Design review of a minibinder against a Caulobacter DUF1488 domain-containing protein

Target sequence, which may be one domain of the Caulobacter protein: MEPQITFTFVCLAKNQVASFVDVQALPQGAERSHALQLLRDHVSAATVEVWRDEKVCEVVARDGIRAAKPTGAAPTAATSPPSA

Starting minibinder, 93 residues: SRNFIRELIRNIEDLISQAEEAERRDPSNARLYRRLADIAREVIETLEEGADRRALRRAERKLEELLEEASGSEQRLLRAIIRAILRQIRSVL

Predicted structure:
Amino acid sequence: MEPQITFTFVCLAKNQVASFVDVQALPQGAERSHALQLLRDHVSAATVEVWRDEKVCEVVARDGIRAAKPTGAAPTAATSPPSA
Amino acid sequence: SRNFIRELIRNIEDLISQAEEAERRDPSNARLYRRLADIAREVIETLEEGADRRALRRAERKLEELLEEASGSEQRLLRAIIRAILRQIRSVL
Repeated sequence: MEPQITFTFVCLAKNQVASFVDVQALPQGAERSHALQLLRDHVSAATVEVWRDEKVCEVVARDGIRAAKPTGAAPTAATSPPSA
Repeated sequence: SRNFIRELIRNIEDLISQAEEAERRDPSNARLYRRLADIAREVIETLEEGADRRALRRAERKLEELLEEASGSEQRLLRAIIRAILRQIRSVL
């Protein structure tokens, strides 16, 4: 029973206008997977802003997702934020 | 441009649908969700009629007032939708 954190997800088109919002209570670490699912479901979205406590804590980009998914090799090293 | 405006309108329509669904799931905030949807429809009409800046600024002020009213921790979705519509308005101003 992991503690849940309330995240807000804002799907943004390339011109930074919002197209969809979602609020989910998720365990820490699950927010990135959920943002990726939102990008799959909303093909017009270029990025998802992940909000916690009224602040953006992560931006998940469609291209950055592929680059920020370093799981091909293994380490659980803390990843740098995307450069976007 | 007309393609940009049409895209904004479609995005606002999706946000209205979210607000209407949220209204049904959250009766304690139904009045605020209805107000939000009404303002968002006003924005769509304004965009369709040539995006008059004064009308967009009035809608912006109404949404800012609604955002201040929606200060509770259980109103995160409401605030997120308000901010999303504000983002659309500000992209034209």

The site lay mostly on the target's β-strands. The binder's first helix ran along target residues Asn15 to Val21, while its fourth helix covered target Val21 and Val23 and reached the acidic Glu49 and Glu54 with arginines. Binder Gln18 and Gln88 hydrogen-bonded to the target backbone at Val21 and Ala18, respectively. All structures and outcomes here were computed, and none was measured in the laboratory. Each variant was made from the running best, initially the starting design, and compared with it.

The first variant, D14F, R83K and A84R, ranked far lower. The model could not place it reliably, so its contacts were unknown. Binder Arg83 had formed a salt bridge with target Glu54, Asp14 had grazed target Ser19, and Ala84 had sat near target Ala18 and Val21. Larger side chains at 14 and 84 may have crowded the strand.

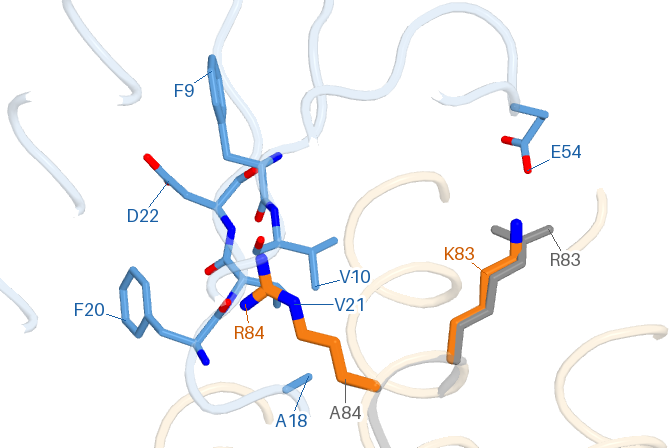
A84R and R83K laid onto the earlier pose, with old side chains gray, new ones orange and target residues, including Ala18, Val21 and Glu54, blue. Each close-up shows one of several predicted models, with close polar atoms joined by dashes; some don't hold up in repeat predictions, and the text doesn't count them.

With L8Y and Q18S, the design was much less likely to bind, by the model. Binder Leu8 had rested on target Val17, and Gln18 on target Phe20 and Val21. No dependable pose emerged. Serine was probably too short to keep the bond to the Val21 backbone, though the bulkier tyrosine may also have mattered.

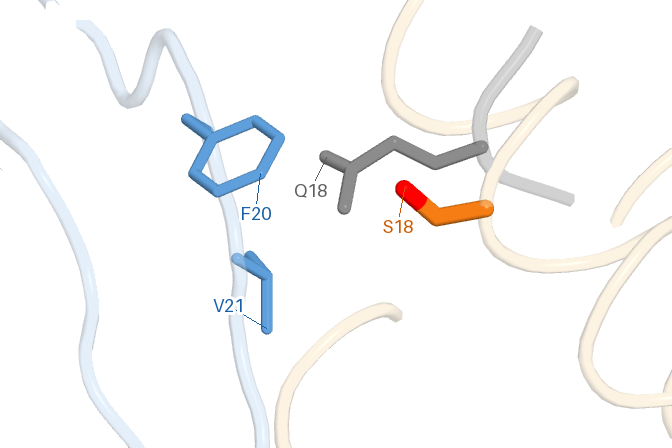
Q18S beside target Phe20 and Val21.

N11S with A80V gave a poorer predicted binder. Binder Asn11 had touched target Ser19, and Ala80 target Val21, but the variant's placement was uncertain. Branched valine suits a helix less well than alanine and needs more room, a possible cause that could not be separated from the serine edit.

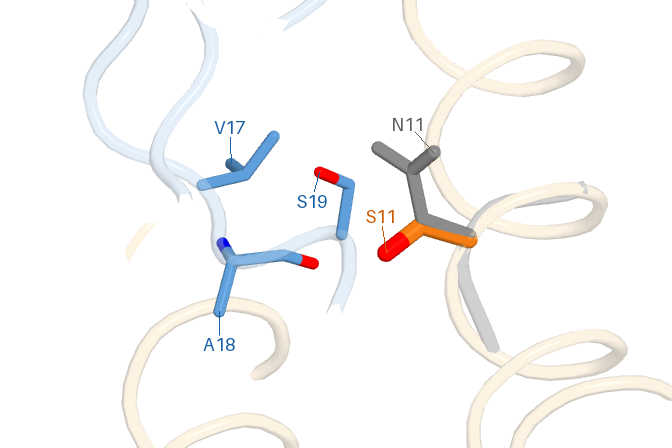
N11S laid onto the earlier pose, with target Val17, Ala18 and Ser19.

R76I and Q88N improved the modelled interface greatly, and this variant became the running best. Binder Ile76 kept the arginine's contact with target Thr6 and added Val23, a natural partner for a nonpolar side chain. The shorter Asn88 preserved the backbone bond to target Ala18 and now also nestled against that residue, while binder Phe4 gained target Val17. Either edit, or both, may have seated the helices more snugly.

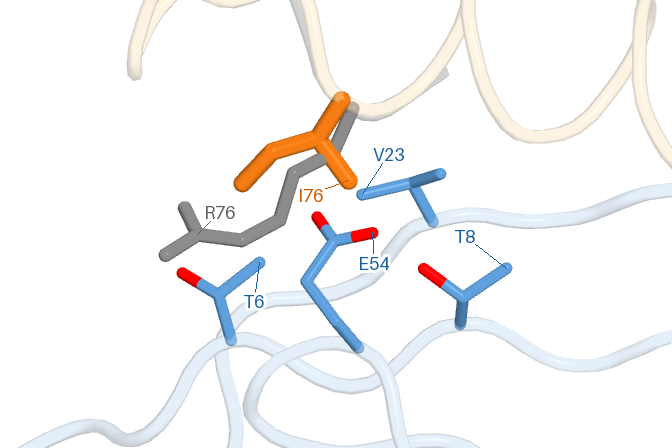
R76I with target Thr6, Thr8, Val23 and Glu54.

The single edit N11G was predicted to bind more tightly and was carried forward. Binder Asn11 had pressed against target Val17 and Ser19, whereas glycine only skimmed that stretch, and binder Asn88 lost its contact with Val17. No new contact explained the gain. Removing the side chain may have relieved crowding between helix and strand, enough to outweigh glycine's usual cost in a helix.

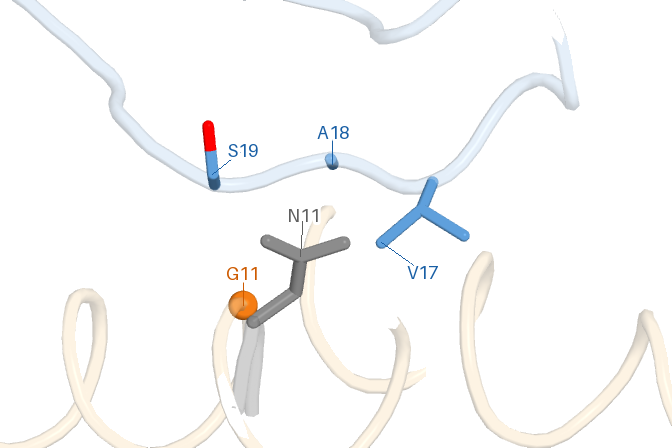
N11G opposite target Val17, Ala18 and Ser19.

E7K, L8H and L15A together made a much poorer predicted binder. Lys7 lost the glutamate's hydrogen bond to target Asn15, and Ala15 gave up the leucine's contacts with target Ser19 and Phe20. His8 still met target Val17, but with a more polar surface. Contacts of binder Phe4 and Asn88 also thinned, suggesting a general loosening along the strand.

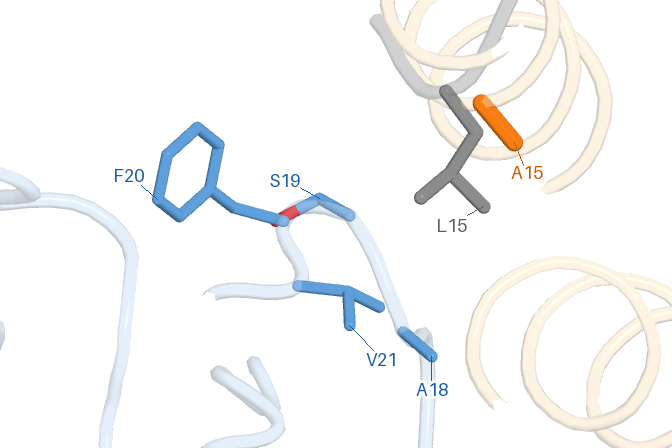
L15A with target Ala18, Ser19, Phe20 and Val21.

F4W and R87K left the ranking about the same and were not kept. Binder Trp4 touched target Asn15 but no longer Val17. Lys87, long and positive like arginine, retained both the contact with target Leu12 and the salt bridge to Glu49. Elsewhere, gains at target Glu54 and Trp51 may have offset binder Ala80 parting from target Val21.

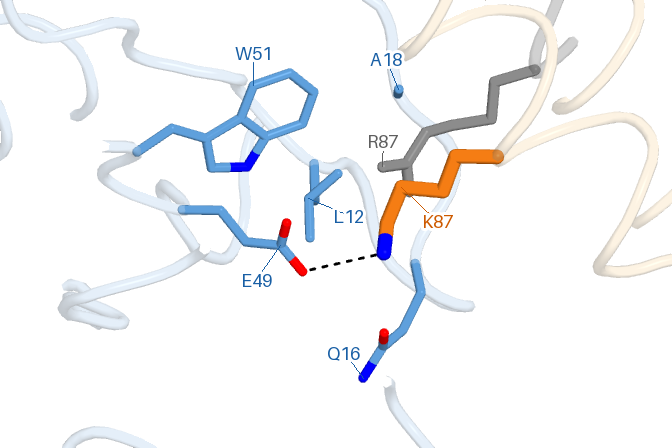
R87K among target Leu12, Gln16, Glu49 and Trp51.

The variant carrying Q18L, A80V and R87N ranked far lower. It had no trustworthy pose, leaving only the old contacts to reason from. Leucine could not supply binder Gln18's side-chain bond to the target Val21 backbone, neutral asparagine could not replace Arg87's salt bridge to target Glu49, and valine again added bulk beside Val21.

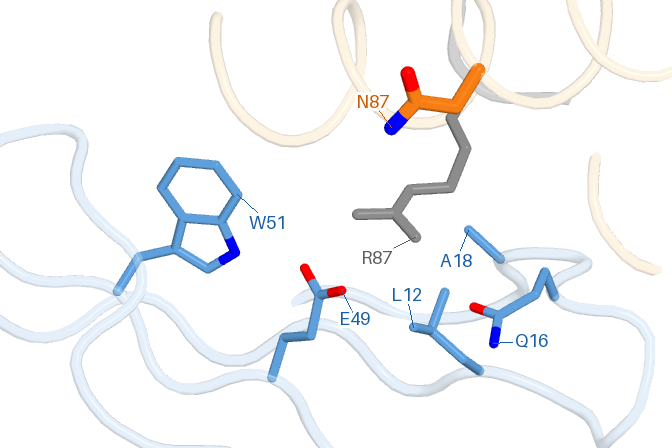
R87N laid onto the earlier pose, with target Leu12, Gln16, Glu49 and Trp51.

With Q18F and I76Y, the modelled interface deteriorated. Binder Phe18 still lay against target Phe20 and Val21 but made no backbone hydrogen bond. Tyr76 kept target Val23 and reached Thr6, which Ile76 had by then left. Since packing survived, the missing bond was a plausible cause, although the tyrosine could not be cleared.

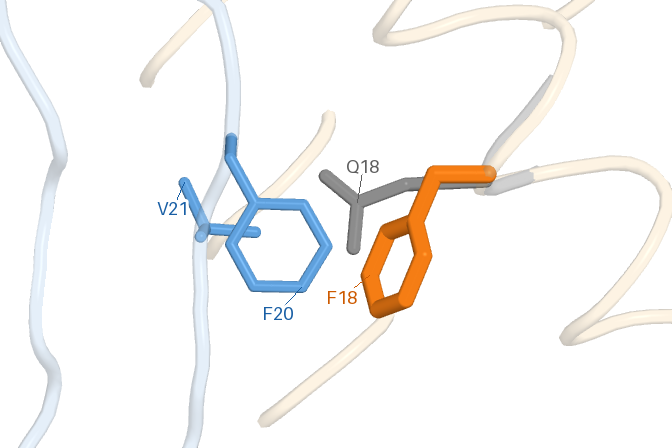
Q18F with target Phe20 and Val21, the old binder laid onto the new pose.

I76L with N88W was predicted to bind far more weakly. Although the same size as isoleucine, binder Leu76 lost target Val23 and only brushed Thr6 and Glu54. Trp88 covered target Val17 and Ala18 but lacked the asparagine's backbone bond, and binder Ala80 came away from target Val21. Both ends of the fourth helix's contact surface thus seemed to suffer.

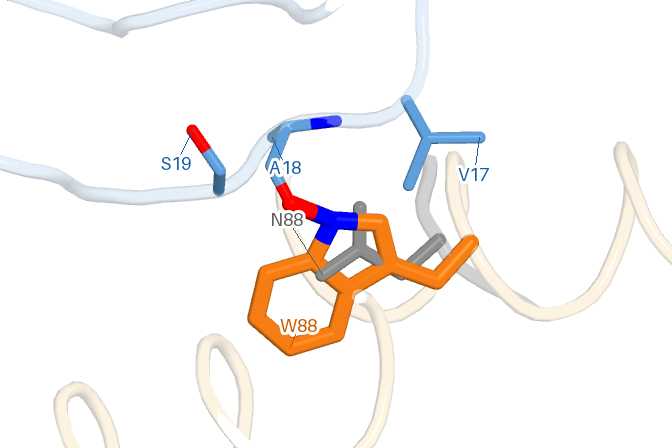
N88W with target Val17, Ala18 and Ser19, the old binder laid onto the new pose.

R83K and R87E produced a comparable predicted binder, so the running best stood. Binder Lys83 kept the salt bridge to target Glu54 and touched Trp51 and Pro75. Glu87 also met target Pro75, but put a negative charge beside target Glu49. A salt bridge from binder Arg79 to Glu54 may have compensated, or the Glu49 pairing may have mattered little. Pro75 lies in a probably flexible tail, so its contacts deserved caution.

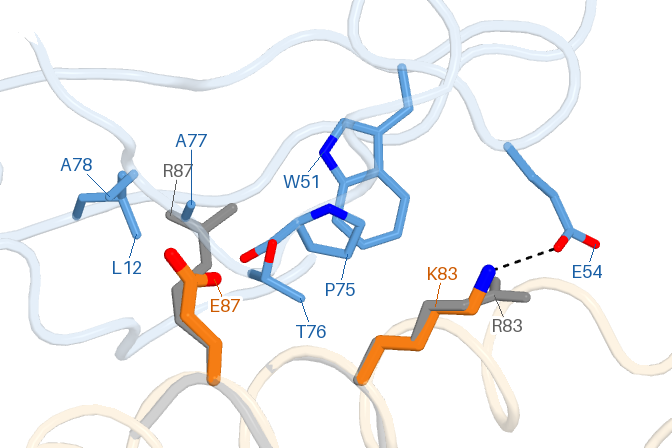
R87E and R83K with target Leu12, Trp51, Glu54 and Pro75, the old binder laid onto the new pose.

Q18E alone left the modelled interface essentially unchanged and was not adopted. Binder Glu18 kept the contacts with target Phe20 and Val21, including the backbone bond. Glutamate shares glutamine's length and can likewise accept a hydrogen bond, which suggested that reach and bonding mattered more here than charge.

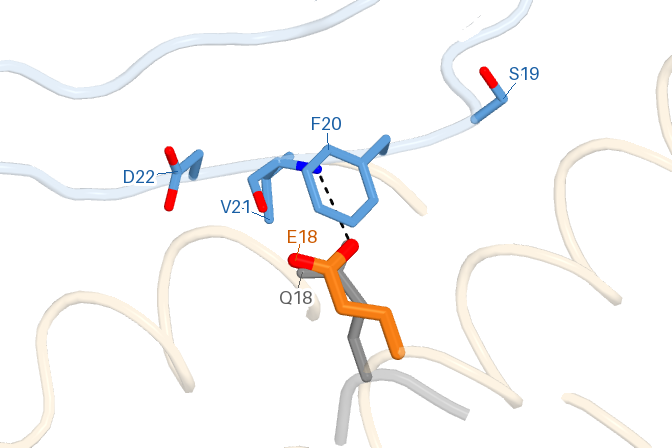
Q18E beside target Ser19, Phe20, Val21 and Asp22.

F4L, P27R and L77F ranked higher together, and all three entered the running best. Binder Phe77 spanned target Val21 and Val23, where leucine had reached only Val23. Leu4 kept target Asn15 but lost Val17, and loop position 27 had no lasting target contact before or after. Binder Arg79 gained target Glu54 and Arg83 gained Trp51, while Ala80 left Val21. Broader cover of the valines was an appealing explanation, but no variant isolated it.

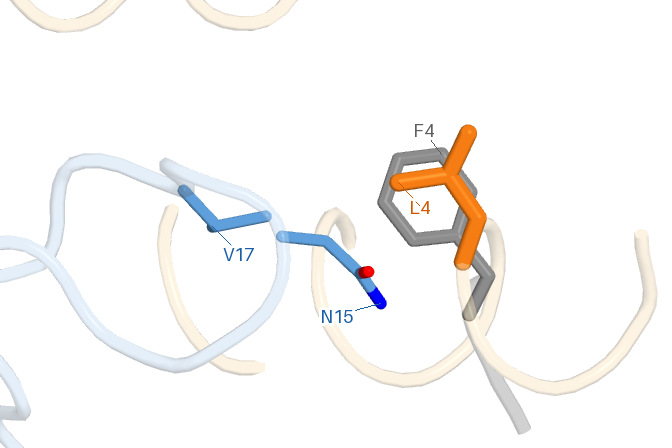
F4L with target Asn15 and Val17.

G11Y with N88W was less likely to bind, by the model. Binder Tyr11 reached target Ala13, Val17, Ser19 and Ser44, while Trp88 touched Val17 and again forfeited the backbone bond to Ala18. Binder Leu4 and Glu7 lost their interactions with target Asn15, and Ile81 lost target Val21. The large rings appeared to make their contacts at the expense of the existing fit.

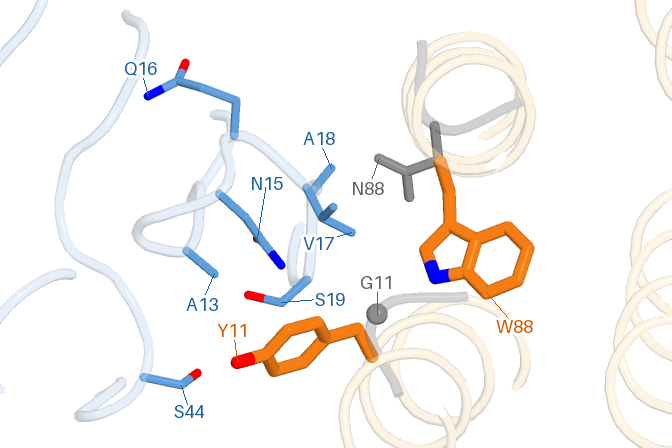
G11Y and N88W among target Ala13, Val17, Ala18, Ser19 and Ser44.

Combining E7S, L15F and Q18Y weakened predicted binding. Binder Ser7 still hydrogen-bonded to target Asn15, and Phe15 spread across target Ala18 to Val21. Tyr18, however, kept only target Phe20 and lost the Val21 backbone bond. Binder Ala80 regained Val21, but Ile81 and Leu4 lost contacts. Wider coverage at position 15 apparently did not repay these losses.

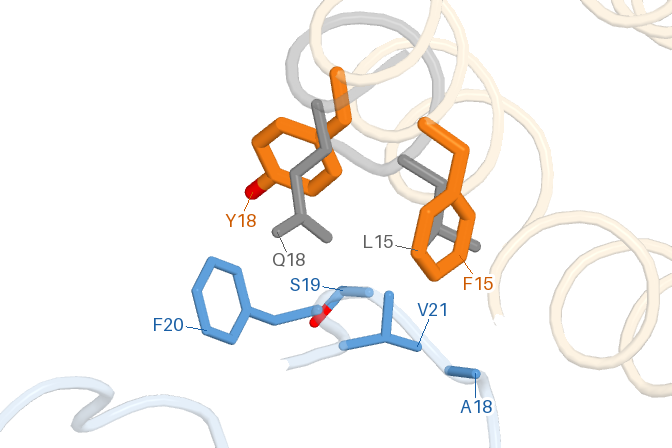
L15F and Q18Y along target Ala18, Ser19, Phe20 and Val21.

Under L15F, F77M and I81Y, the modelled interface deteriorated sharply. Binder Phe15 again spread along the strand and Tyr81 stayed on target Val21, but Met77 held only Val23. The unedited binder Gln18 left Val21 and moved its hydrogen bond to the backbone of target Ser19. The new rings converging on Val21 may have displaced it.

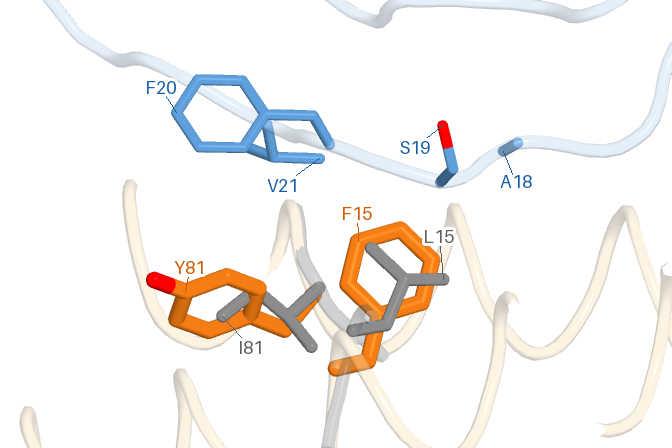
L15F and I81Y with target Ala18, Ser19, Phe20 and Val21.

A80L and N88S yielded a far poorer predicted binder. The model found no convincing placement for it. Binder Ala80 had sat just at the edge of contact with target Thr8, Val21 and Trp51, in a space that leucine may have overfilled. Serine may also have been too short to reproduce Asn88's bond to the target Ala18 backbone.

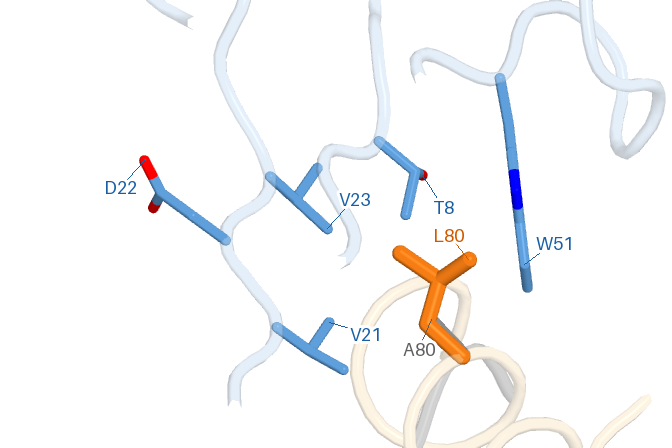
A80L laid onto the earlier pose, with target Thr8, Val21, Val23 and Trp51.

L8Y, G11F and R79E made binding much less likely, by the model. With no reliable pose, the cause remained open. Rings at binder positions 8 and 11 would probably have competed for room near target Val17, and Glu79 would have replaced a salt bridge to target Glu54 with like charges.

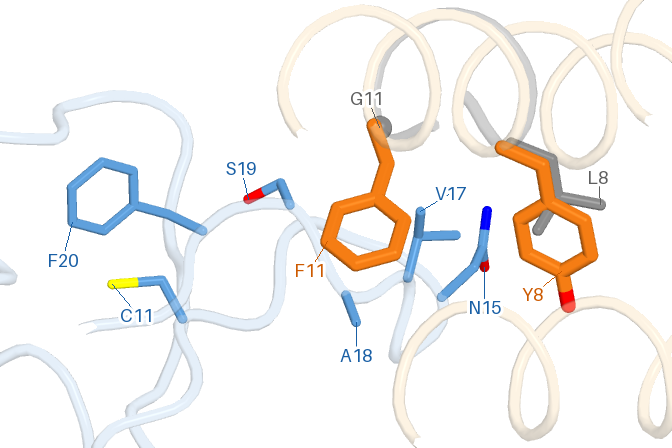
G11F and L8Y laid onto the earlier pose, with target Asn15, Val17, Ala18 and Ser19.

The overall best was the variant that added F4L, P27R and L77F to the earlier R76I, Q88N and N11G. It ranked far higher than the starting design, and its interface was predicted with confidence.

Final sequence: SRNLIRELIRGIEDLISQAEEAERRDRSNARLYRRLADIAREVIETLEEGADRRALRRAERKLEELLEEASGSEQIFLRAIIRAILRNIRSVL

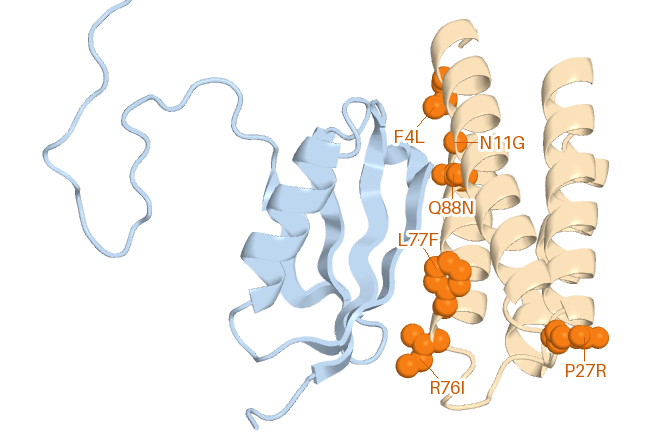
The whole final complex, with the target pale blue, the binder pale orange and side chains that differ from the start as orange spheres.

The predictions favored a binder that hydrogen-bonded to the target's strand backbone, through Gln or Glu at position 18 to target Val21 and through Asn88 to target Ala18. Every variant that lost either bond ranked lower, though each carried other edits too. Around these anchors they favored nonpolar cover: binder Leu8 on target Val17, Leu15 on Ser19 and Phe20, and Ile76, Phe77 and Ile81 over the Val21 and Val23 patch.

At the rim, binder Leu4 and Glu7 met target Asn15, Arg79 and Arg83 paired with target Glu54, and Arg87 paired with target Glu49 while hydrogen-bonding to Gln16. Positions 83 and 87 seemed fairly tolerant, since lysine at either, and even glutamate at 87, appeared in variants that ranked about level.

The predictions also favored little bulk where the helices approached the strands. Glycine at binder position 11 was the only gain traced to a single edit, and all variants that enlarged Ala80 or Ala84 fared worse. On the evidence of combined edits, the changes to avoid were larger side chains at those positions, aromatic rings at 8, 15 or 81, and any replacement at 18 or 88 that traded a backbone hydrogen bond for bulk.